Interviewer: The target is a Uma2 family endonuclease from Sphingomonas: MTVQERLRPGKYRLTVDDYLRLAAGGTFGDRRTELIEGDIWIMSPAHTLHARIQGALALAIGQALPGETGLSLLIAPSVRLSDDTMPEPDLAVAVVDHSEAVLPGRDLRLAVEVADSTLASDLSVKQSLYAGAGIPEYWVVDVASAVIHQMWAPEGEGYRERRTVAFGEPLVAATVAGLVVETTGL

The starting minibinder is: YKKIKISFYYFEEDGEIYFIVETDGFRIILSADEFEALLDGDEPDEDFLKAFIDLIDDADKRLER

Computed backbone of the complex, before any changes:
Amino acid sequence: MTVQERLRPGKYRLTVDDYLRLAAGGTFGDRRTELIEGDIWIMSPAHTLHARIQGALALAIGQALPGETGLSLLIAPSVRLSDDTMPEPDLAVAVVDHSEAVLPGRDLRLAVEVADSTLASDLSVKQSLYAGAGIPEYWVVDVASAVIHQMWAPEGEGYRERRTVAFGEPLVAATVAGLVVETTGL
Amino acid sequence: YKKIKISFYYFEEDGEIYFIVETDGFRIILSADEFEALLDGDEPDEDFLKAFIDLIDDADKRLER
């Protein structure tokens, strides 16, 4: 009989409020963290390649994003998807309401993850989180394969539509009008 | 990115609620009062704060480059 069997502990799903209180107290320092279904995930520092690609893509999106959309490019924002889930996508295109301390999921239009060692998670767990929250469009930059997996039309825990765009080809957003991103700098 | 997960659990013993803060192979057990103090960022016991920081530092070391 294990300790768990004898004590019968319950899972405590840390809430976004709990998580933000911890962060406000300086608990995480300058560590990158996410709250996923009540668990805290601590991230290693980004490799130089990840950082370069993220920066290049941020610049390309920022330059291509039509001003009249009312959307902003955000870099590494925390996004509240539910009471116990608040991921930190590498990039986001969203409506920004300055009265909100944390970007609410309803304002997120496009989430972008740059996947080096995290590809499997970004194409499985993260896809389910964003799709389940109704996020219109999700991109996974597959660094090893030099392609972008583009997904849209959320339905349940997945996306009905997807396509693969090679680095160097124009990336045409499916759900953000007029956003055409040049990927030649990747 | 490499990732380390910290999970939270609770149990009751003798009418008192306790929290478990756990990562792979490492854990801290907190009274309910200690857990609330941690969340509030108020005057946590120095021994308790050190244990929590050690848990975080251990997670960082597993993320080592």

Designer: All structures and effects on binding here are computed predictions, with nothing measured.

Interviewer: The first trial changes binder Ile56 to Leu, in the second helix, where it rests against target Arg31 and Ile42. What happens?

Designer: Predicted affinity increases, and this becomes the parent, the design that further mutations build on. Leu56 keeps target Arg31 and trades Ile42 for Thr27 and Phe28. Branching farther from the backbone may suit that patch.

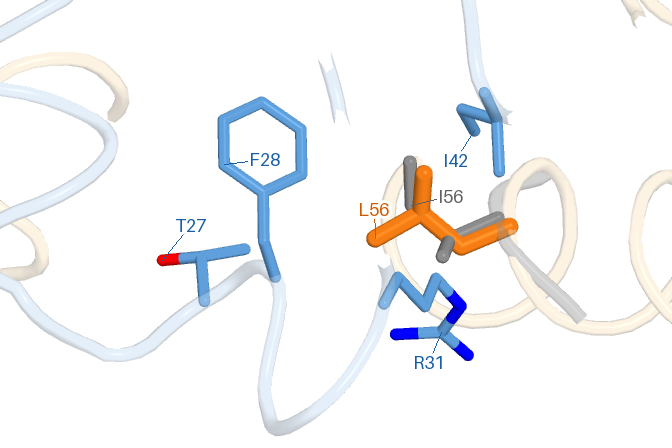
Binder Ile56 to Leu, with the old side chain gray, the new one orange, and target Thr27, Phe28, Arg31 and Ile42 blue. Each close-up shows one of several predicted models, with close polar atoms joined by dashes; the text counts only contacts that most of the models share.

Interviewer: What about binder Lys3 to Val, Tyr10 to Gln, Tyr18 to Lys and Asp40 to Ala?

Designer: On the first strand, Lys3 touches target Glu34, Trp41 and Met43, and Tyr10 covers target Gly10 through Tyr12. Asp40 pairs with target Arg21, while Tyr18 has no lasting partner. The variant comes out far behind in the prediction. The salt bridges to Glu34 and Arg21 vanish, and Gln10 keeps only a backbone hydrogen bond. Any of these losses could contribute.

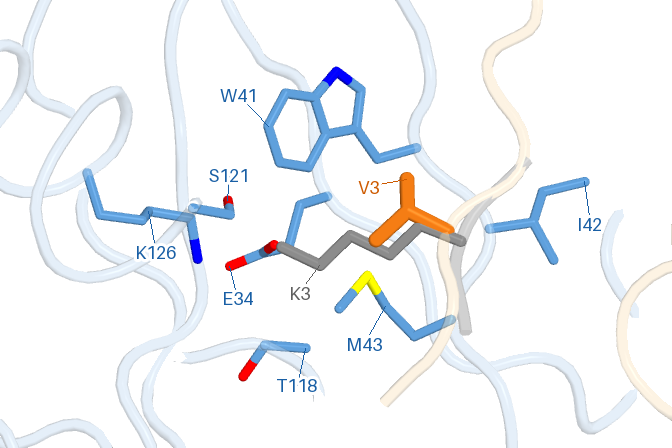
Binder Lys3 to Val, with target Glu34, Trp41 and Met43.

Interviewer: And binder Tyr1 to Asn, Lys3 to Asp, Phe8 to Arg and Tyr9 to Leu?

Designer: Tyr1 sits among target Arg32, Ala46 and His50, Lys3 pairs with target Glu34, Phe8 meets target Tyr12, Leu14 and Ile40, and Tyr9 meets target Gly10 and Lys11. Predicted affinity decreases sharply. The binder cannot be placed reliably, so its new contacts are unknown. Putting charge into Phe8's hydrophobic site is one plausible cause.

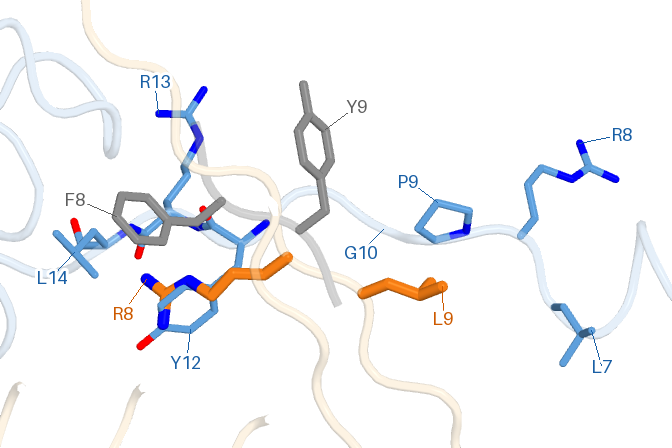
Binder Phe8 to Arg and Tyr9 to Leu, overlaid on the parent's pose, with target Gly10, Tyr12 and Leu14.

Interviewer: How do binder Phe8 to Ile, Phe19 to His, Leu39 to Glu and Leu63 to Tyr fare?

Designer: Both phenylalanines touch target Tyr12. Leu39, in the first helix, lies against target Asp18 and Arg21, and Leu63 against target Ile42 and Ser44. This design is far inferior by the score. Ile8 loses target Ile40, His19 and Glu39 disengage, and Tyr63 moves to target Tyr12. The cost probably reflects weaker hydrophobic packing.

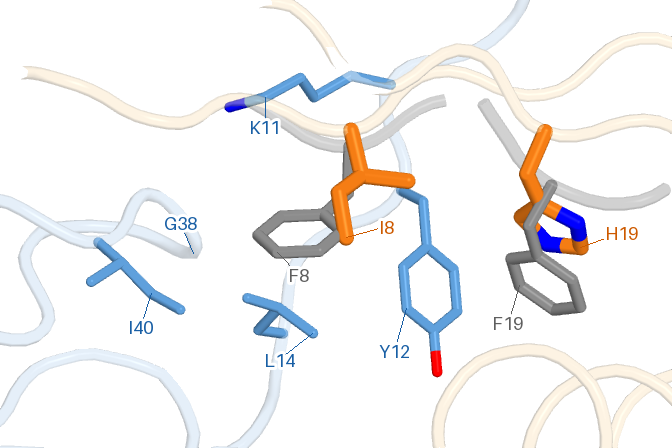
Binder Phe8 to Ile and Phe19 to His, with target Tyr12, Leu14 and Ile40.

Interviewer: Next come binder Lys3 to Gln, Tyr9 to Ile, Leu39 to Phe and Ala59 to Ser.

Designer: The first three start out against target Glu34, Lys11 and Arg21, respectively, and Ala59 grazes target Ile42. The prediction puts the variant far behind. Phe39 adds packing with target Leu14 and Leu22, and Ile9 shifts to target Pro9. However, Gln3 has no salt bridge, and binder Glu36 and Asp40 lose theirs to target Arg21, which may outweigh the gains.

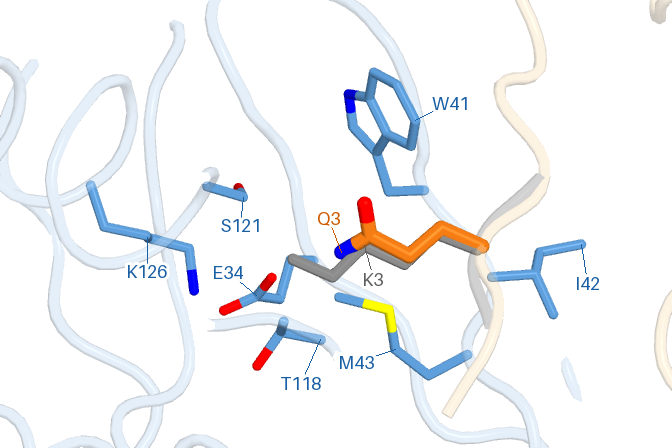
Binder Lys3 to Gln, with target Glu34, Trp41 and Met43.

Interviewer: What of binder Tyr1 to Arg, Lys5 to Arg, Ser7 to Arg and Phe35 to Ser?

Designer: Tyr1 hydrogen-bonds to target Arg32, Lys5 lies on target Asp39 and Trp41, Ser7 hydrogen-bonds to that aspartate, and Phe35 touches target Tyr12. The variant comes out ahead in the prediction and becomes the parent. Arg1 hydrogen-bonds to target Ser44's backbone despite the nearby positive Arg32, and Arg5 forms a salt bridge with Asp39. Arg7 makes only faint contact and Ser35 nothing steady, while binder Phe48 and Phe52 gain target Leu22 and Phe28, respectively. The new polar bonds may help, but no mutation can be credited alone.

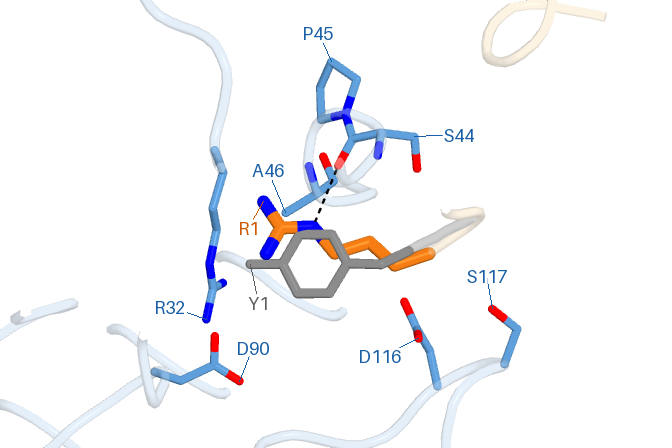
Binder Tyr1 to Arg, with target Arg32, Ser44, Asp116 and Ser117.

Interviewer: Then binder Lys3 to Val, Ile4 to Gln, Tyr10 to Gln and Arg27 to Ser?

Designer: Lys3 now hydrogen-bonds to target Ser121. Ile4 pairs with target Ile42's backbone, Tyr10 covers target Gly10 and Lys11, and Arg27 brushes target Gln4. Predicted affinity decreases. The backbone pairing survives, but the Ser121 bond goes and Gln10 turns to target Tyr12. Polar glutamines may fit this strand less well.

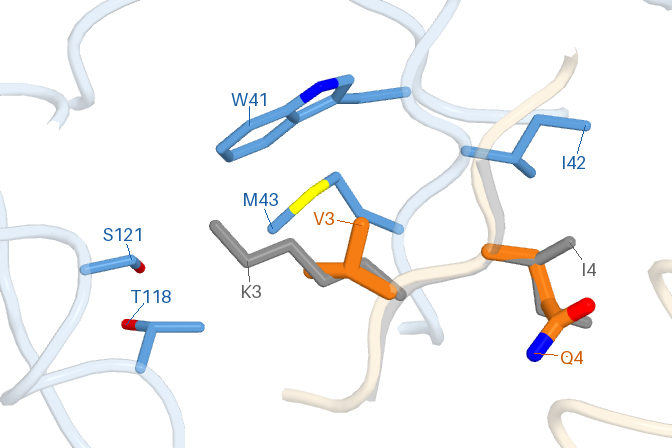
Binder Lys3 to Val and Ile4 to Gln, with target Trp41, Ile42 and Ser121.

Interviewer: Binder Leu38, in the first helix, only skims target Asp18. What does Leu38 to Gln do?

Designer: By the score, it is far inferior. Gln38 finds no stable partner and the binder shifts, separating binder Phe19 from target Tyr12 and breaking bonds to target Asp116 and Ser121. New contacts form along the second helix, apparently without compensating. The leucine may support the binder's own fold.

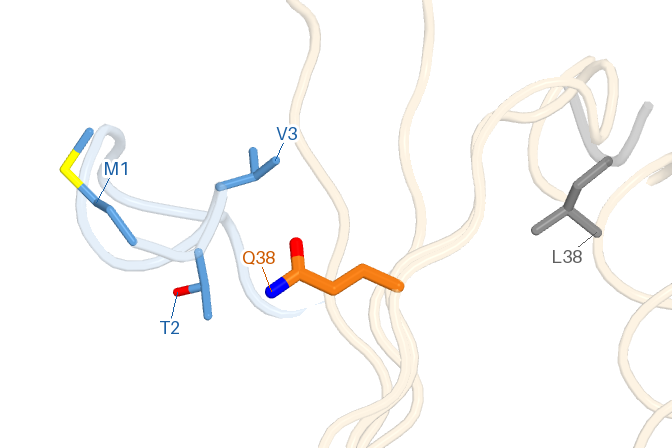
Binder Leu38 to Gln, with the parent overlaid on the new pose, and target Met1, Thr2 and Val3.

Interviewer: Consider binder Glu13 to Asn, Phe19 to Leu, Gly41 to Ser and Leu56 to Ile.

Designer: Glu13 has no regular partner, Phe19 touches target Tyr12, Gly41's backbone bonds to target Arg21, and Leu56 spans target Thr27, Phe28, Arg31 and Ile42. Predicted affinity decreases greatly. Asn13 grazes target Leu7 and Leu19 retains Tyr12, but Ser41 loses the hydrogen bond and Ile56 loses Thr27. That fits the earlier preference for leucine, though blame may be shared.

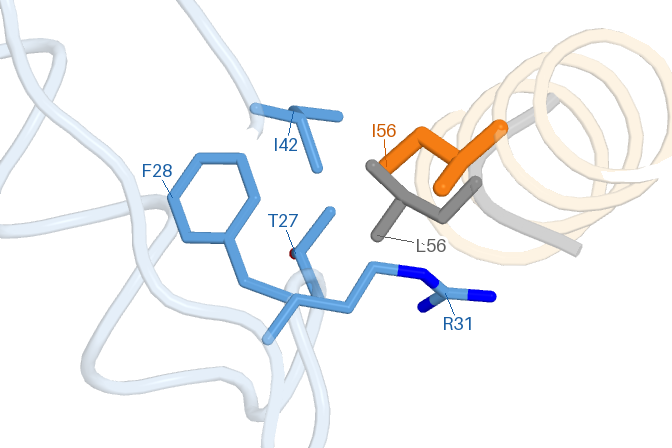
Binder Leu56 to Ile, with target Thr27, Phe28, Arg31 and Ile42.

Interviewer: Binder Lys3 rests on target Trp41 and Met43 and bonds to target Ser121. What about Lys3 to Gln alone?

Designer: It comes out about level in the prediction, and the parent stays. Gln3 keeps the packing without the hydrogen bond, suggesting that neither that bond nor the charge is essential.

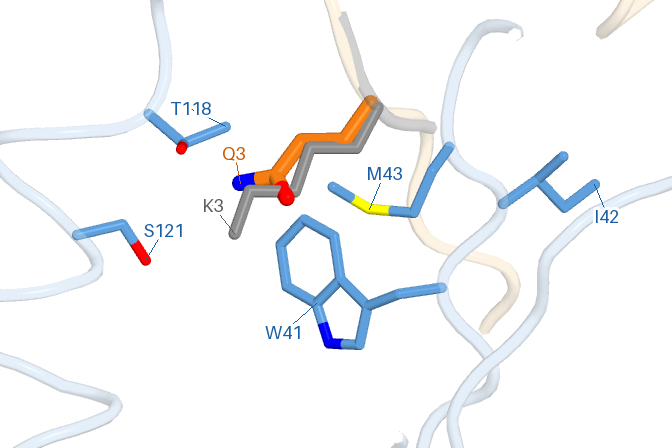
Binder Lys3 to Gln, with target Trp41, Met43 and Ser121.

Interviewer: And binder Pro44 to Met, in a loop that just reaches target Arg21 and Leu22?

Designer: Predicted affinity is essentially unchanged, and the mutation is not kept. Met44 settles against both residues, and nearby binder backbone gains hydrogen bonds to Arg21. The contacts do not explain why this brings no benefit.

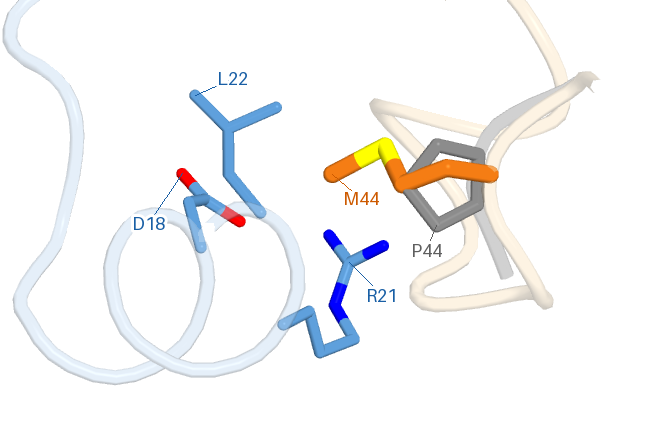
Binder Pro44 to Met, with target Asp18, Arg21 and Leu22.

Interviewer: Binder Ile4 meets target Ile42 backbone to backbone. How does Ile4 to Tyr do?

Designer: It is inferior by the score. Tyr4 keeps that bond and adds packing against Ile42, but binder Leu56 loses target Thr27, and binder Asp60 its packing against target Arg31. The larger ring may nudge the second helix aside.

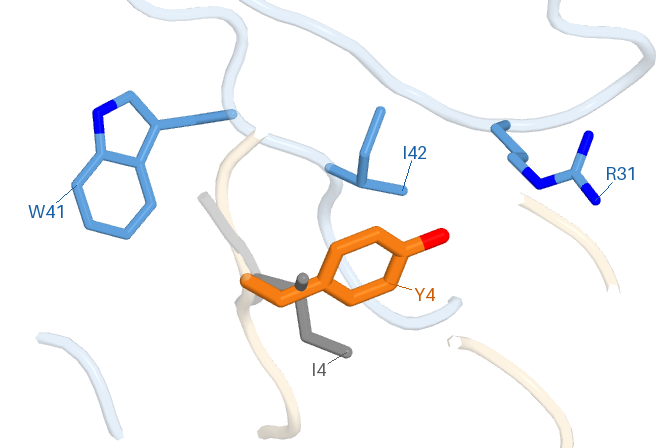
Binder Ile4 to Tyr, with target Arg31, Trp41 and Ile42.

Interviewer: Suppose the binder has Tyr10 to Val, Arg27 to Asn, Asp42 to Pro and Leu56 to Glu.

Designer: Tyr10 covers target Gly10 and Lys11, Arg27 and Asp42 lightly touch target Gln4 and Arg21, respectively, and Leu56 fills the patch around target Phe28. This trial ends far behind in the prediction. Val10 finds other neighbors, including target Leu7 and Pro9, while Asn27 and Pro42 lose contact. Glu56 forms a salt bridge with target Arg31 but abandons the rest of the patch, probably a poor exchange.

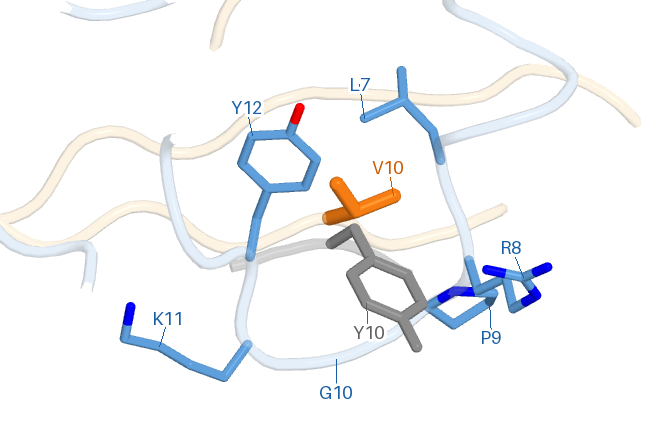
Binder Tyr10 to Val, with target Leu7 through Tyr12.

Interviewer: What follows from binder Arg5 to Ile, Phe11 to Tyr, Gly41 to Met and Asp60 to Glu?

Designer: In that order, the original residues engage target Asp39, Leu7, Arg21 and Arg31. There is a large decrease in predicted affinity. Ile5 cannot form the salt bridge, Tyr11 disengages, Met41 swaps a backbone bond for packing, and Glu60 retains only its salt bridge. Losing the charge pair with Asp39 is one of several possible causes.

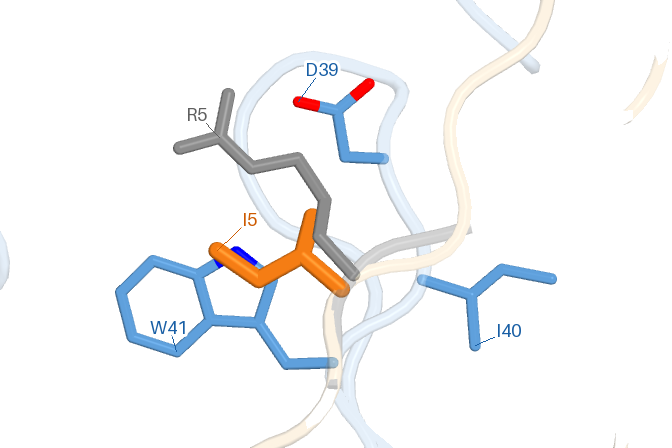
Binder Arg5 to Ile, with target Asp39, Ile40 and Trp41.

Interviewer: And binder Lys3 to Tyr, Phe8 to Val, Tyr10 to Gln and Leu56 to Phe?

Designer: Their respective partners in the parent include target Trp41, Leu14, Lys11 and Phe28. The variant is greatly inferior by the score. Tyr3 hydrogen-bonds to target Glu34 and Lys126, Gln10 moves onto target Tyr12, and Val8 and Phe56 keep the old partners. The contacts offer no clear explanation, though the same neighbors need not mean an equally snug fit.

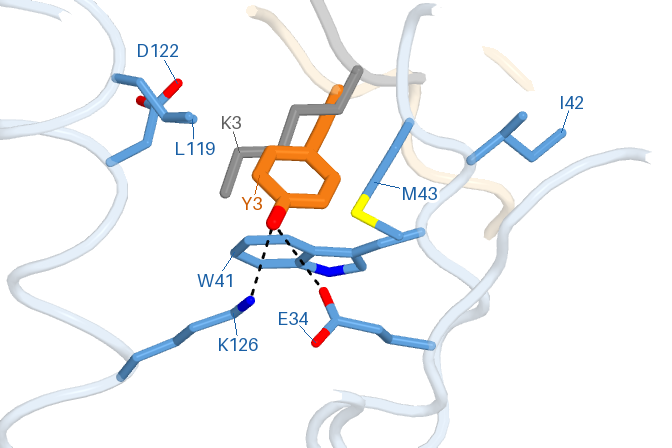
Binder Lys3 to Tyr, with target Glu34, Trp41, Met43 and Lys126.

Interviewer: Binder Phe52, in the second helix, leans on target Thr27 and Phe28. What about Phe52 to Leu?

Designer: Predicted affinity decreases steeply. Leu52 keeps Thr27 and reaches target Leu22 but loses Phe28, and binder Ile6 stops packing against target Ile40. Since this mutation stands alone, it suggests the site needs a broad aromatic ring.

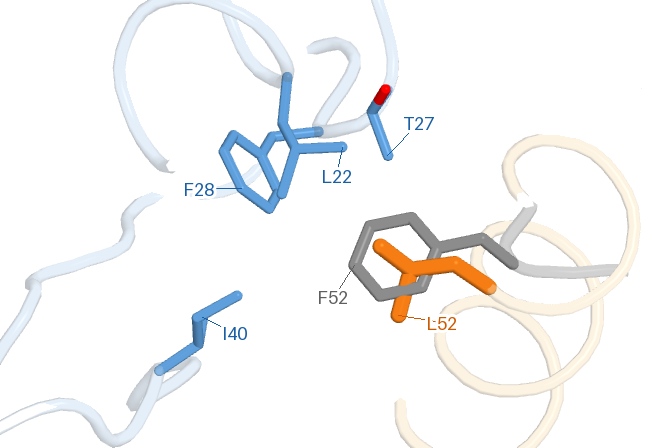
Binder Phe52 to Leu, with target Leu22, Thr27, Phe28 and Ile40.

Interviewer: How about binder Arg1 to Gly, Lys3 to Pro, Tyr10 to Gln and Ile29 to Val?

Designer: Arg1 nestles against target Arg32, Ala46 and His50, Lys3 against target Trp41 and Met43, and Tyr10 against target Gly10 and Lys11. Ile29 has no persistent target contact. In the prediction, the variant falls far behind. Gly1 makes only a backbone bond to target Ser44, while binder Lys2 loses its bonds there. Pro3 keeps the packing, Gln10 turns to target Tyr12, and Val29 stays uninvolved. Glycine and proline, both poor strand formers, may fray this end.

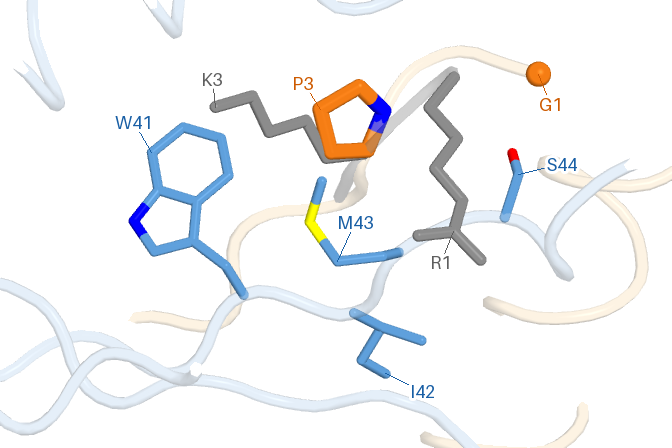
Binder Arg1 to Gly and Lys3 to Pro, with the parent overlaid on the new pose, and target Trp41 through Ser44.

Interviewer: Binder Glu13, on the first strand, has no consistent target partner. What does Glu13 to Tyr do?

Designer: It is about equal by the score, so the parent stays. Tyr13 reaches target Val3 and Leu7, but this edge of the interface may be too exposed or mobile to reward packing.

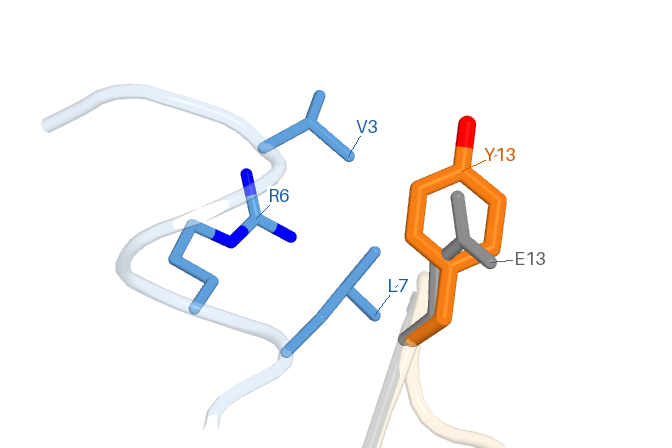
Binder Glu13 to Tyr, with target Val3, Arg6 and Leu7.

Interviewer: Which design is best overall?

Designer: The binder carrying Ile56 to Leu, Tyr1 to Arg, Lys5 to Arg, Ser7 to Arg and Phe35 to Ser. It comes out far ahead of the start in the prediction, with a confidently modelled interface. Its sequence is: RKKIRIRFYYFEEDGEIYFIVETDGFRIILSADESEALLDGDEPDEDFLKAFIDLLDDADKRLER

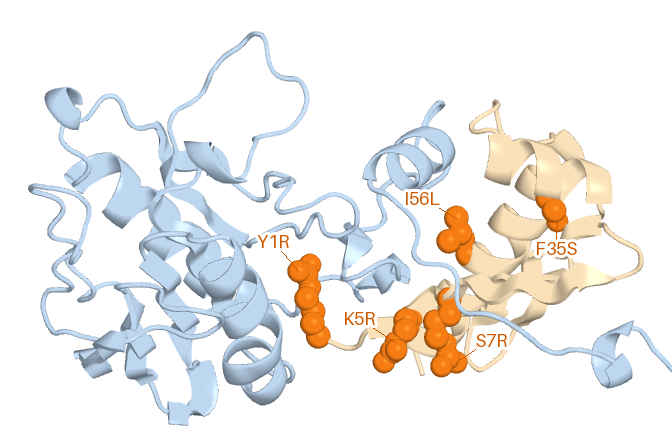
The whole final complex, with the target pale blue, the binder pale orange, and side chains that differ from the start as orange spheres.

Interviewer: So what does this target want from a binder?

Designer: The predictions favor an extended first strand whose backbone pairs with target Gly10, Tyr12, Ile40, Ile42 and Ser44. Along it, they favor arginine at binder position 1 near target Ser44 and at 5 opposite target Asp39, with aromatic rings at 8 and 10, although that evidence comes from combined mutations. Binder position 4 prefers isoleucine to tyrosine, while 3 accepts lysine or glutamine across target Trp41 and Met43.

The clearest predicted preferences lie in the binder's helices: phenylalanine at 52 and leucine at 56 against target Thr27 and Phe28, and leucine at 38, perhaps for structural support. Binder Asp57 and Asp60 complement target Arg31, though neither is tested alone.

The predictions argue against shrinking binder Phe52 or making Leu38 polar and, less directly, against charge at hydrophobic sites or glycine and proline at the strand's start. Extra peripheral packing at binder positions 13 and 44 brings no predicted gain.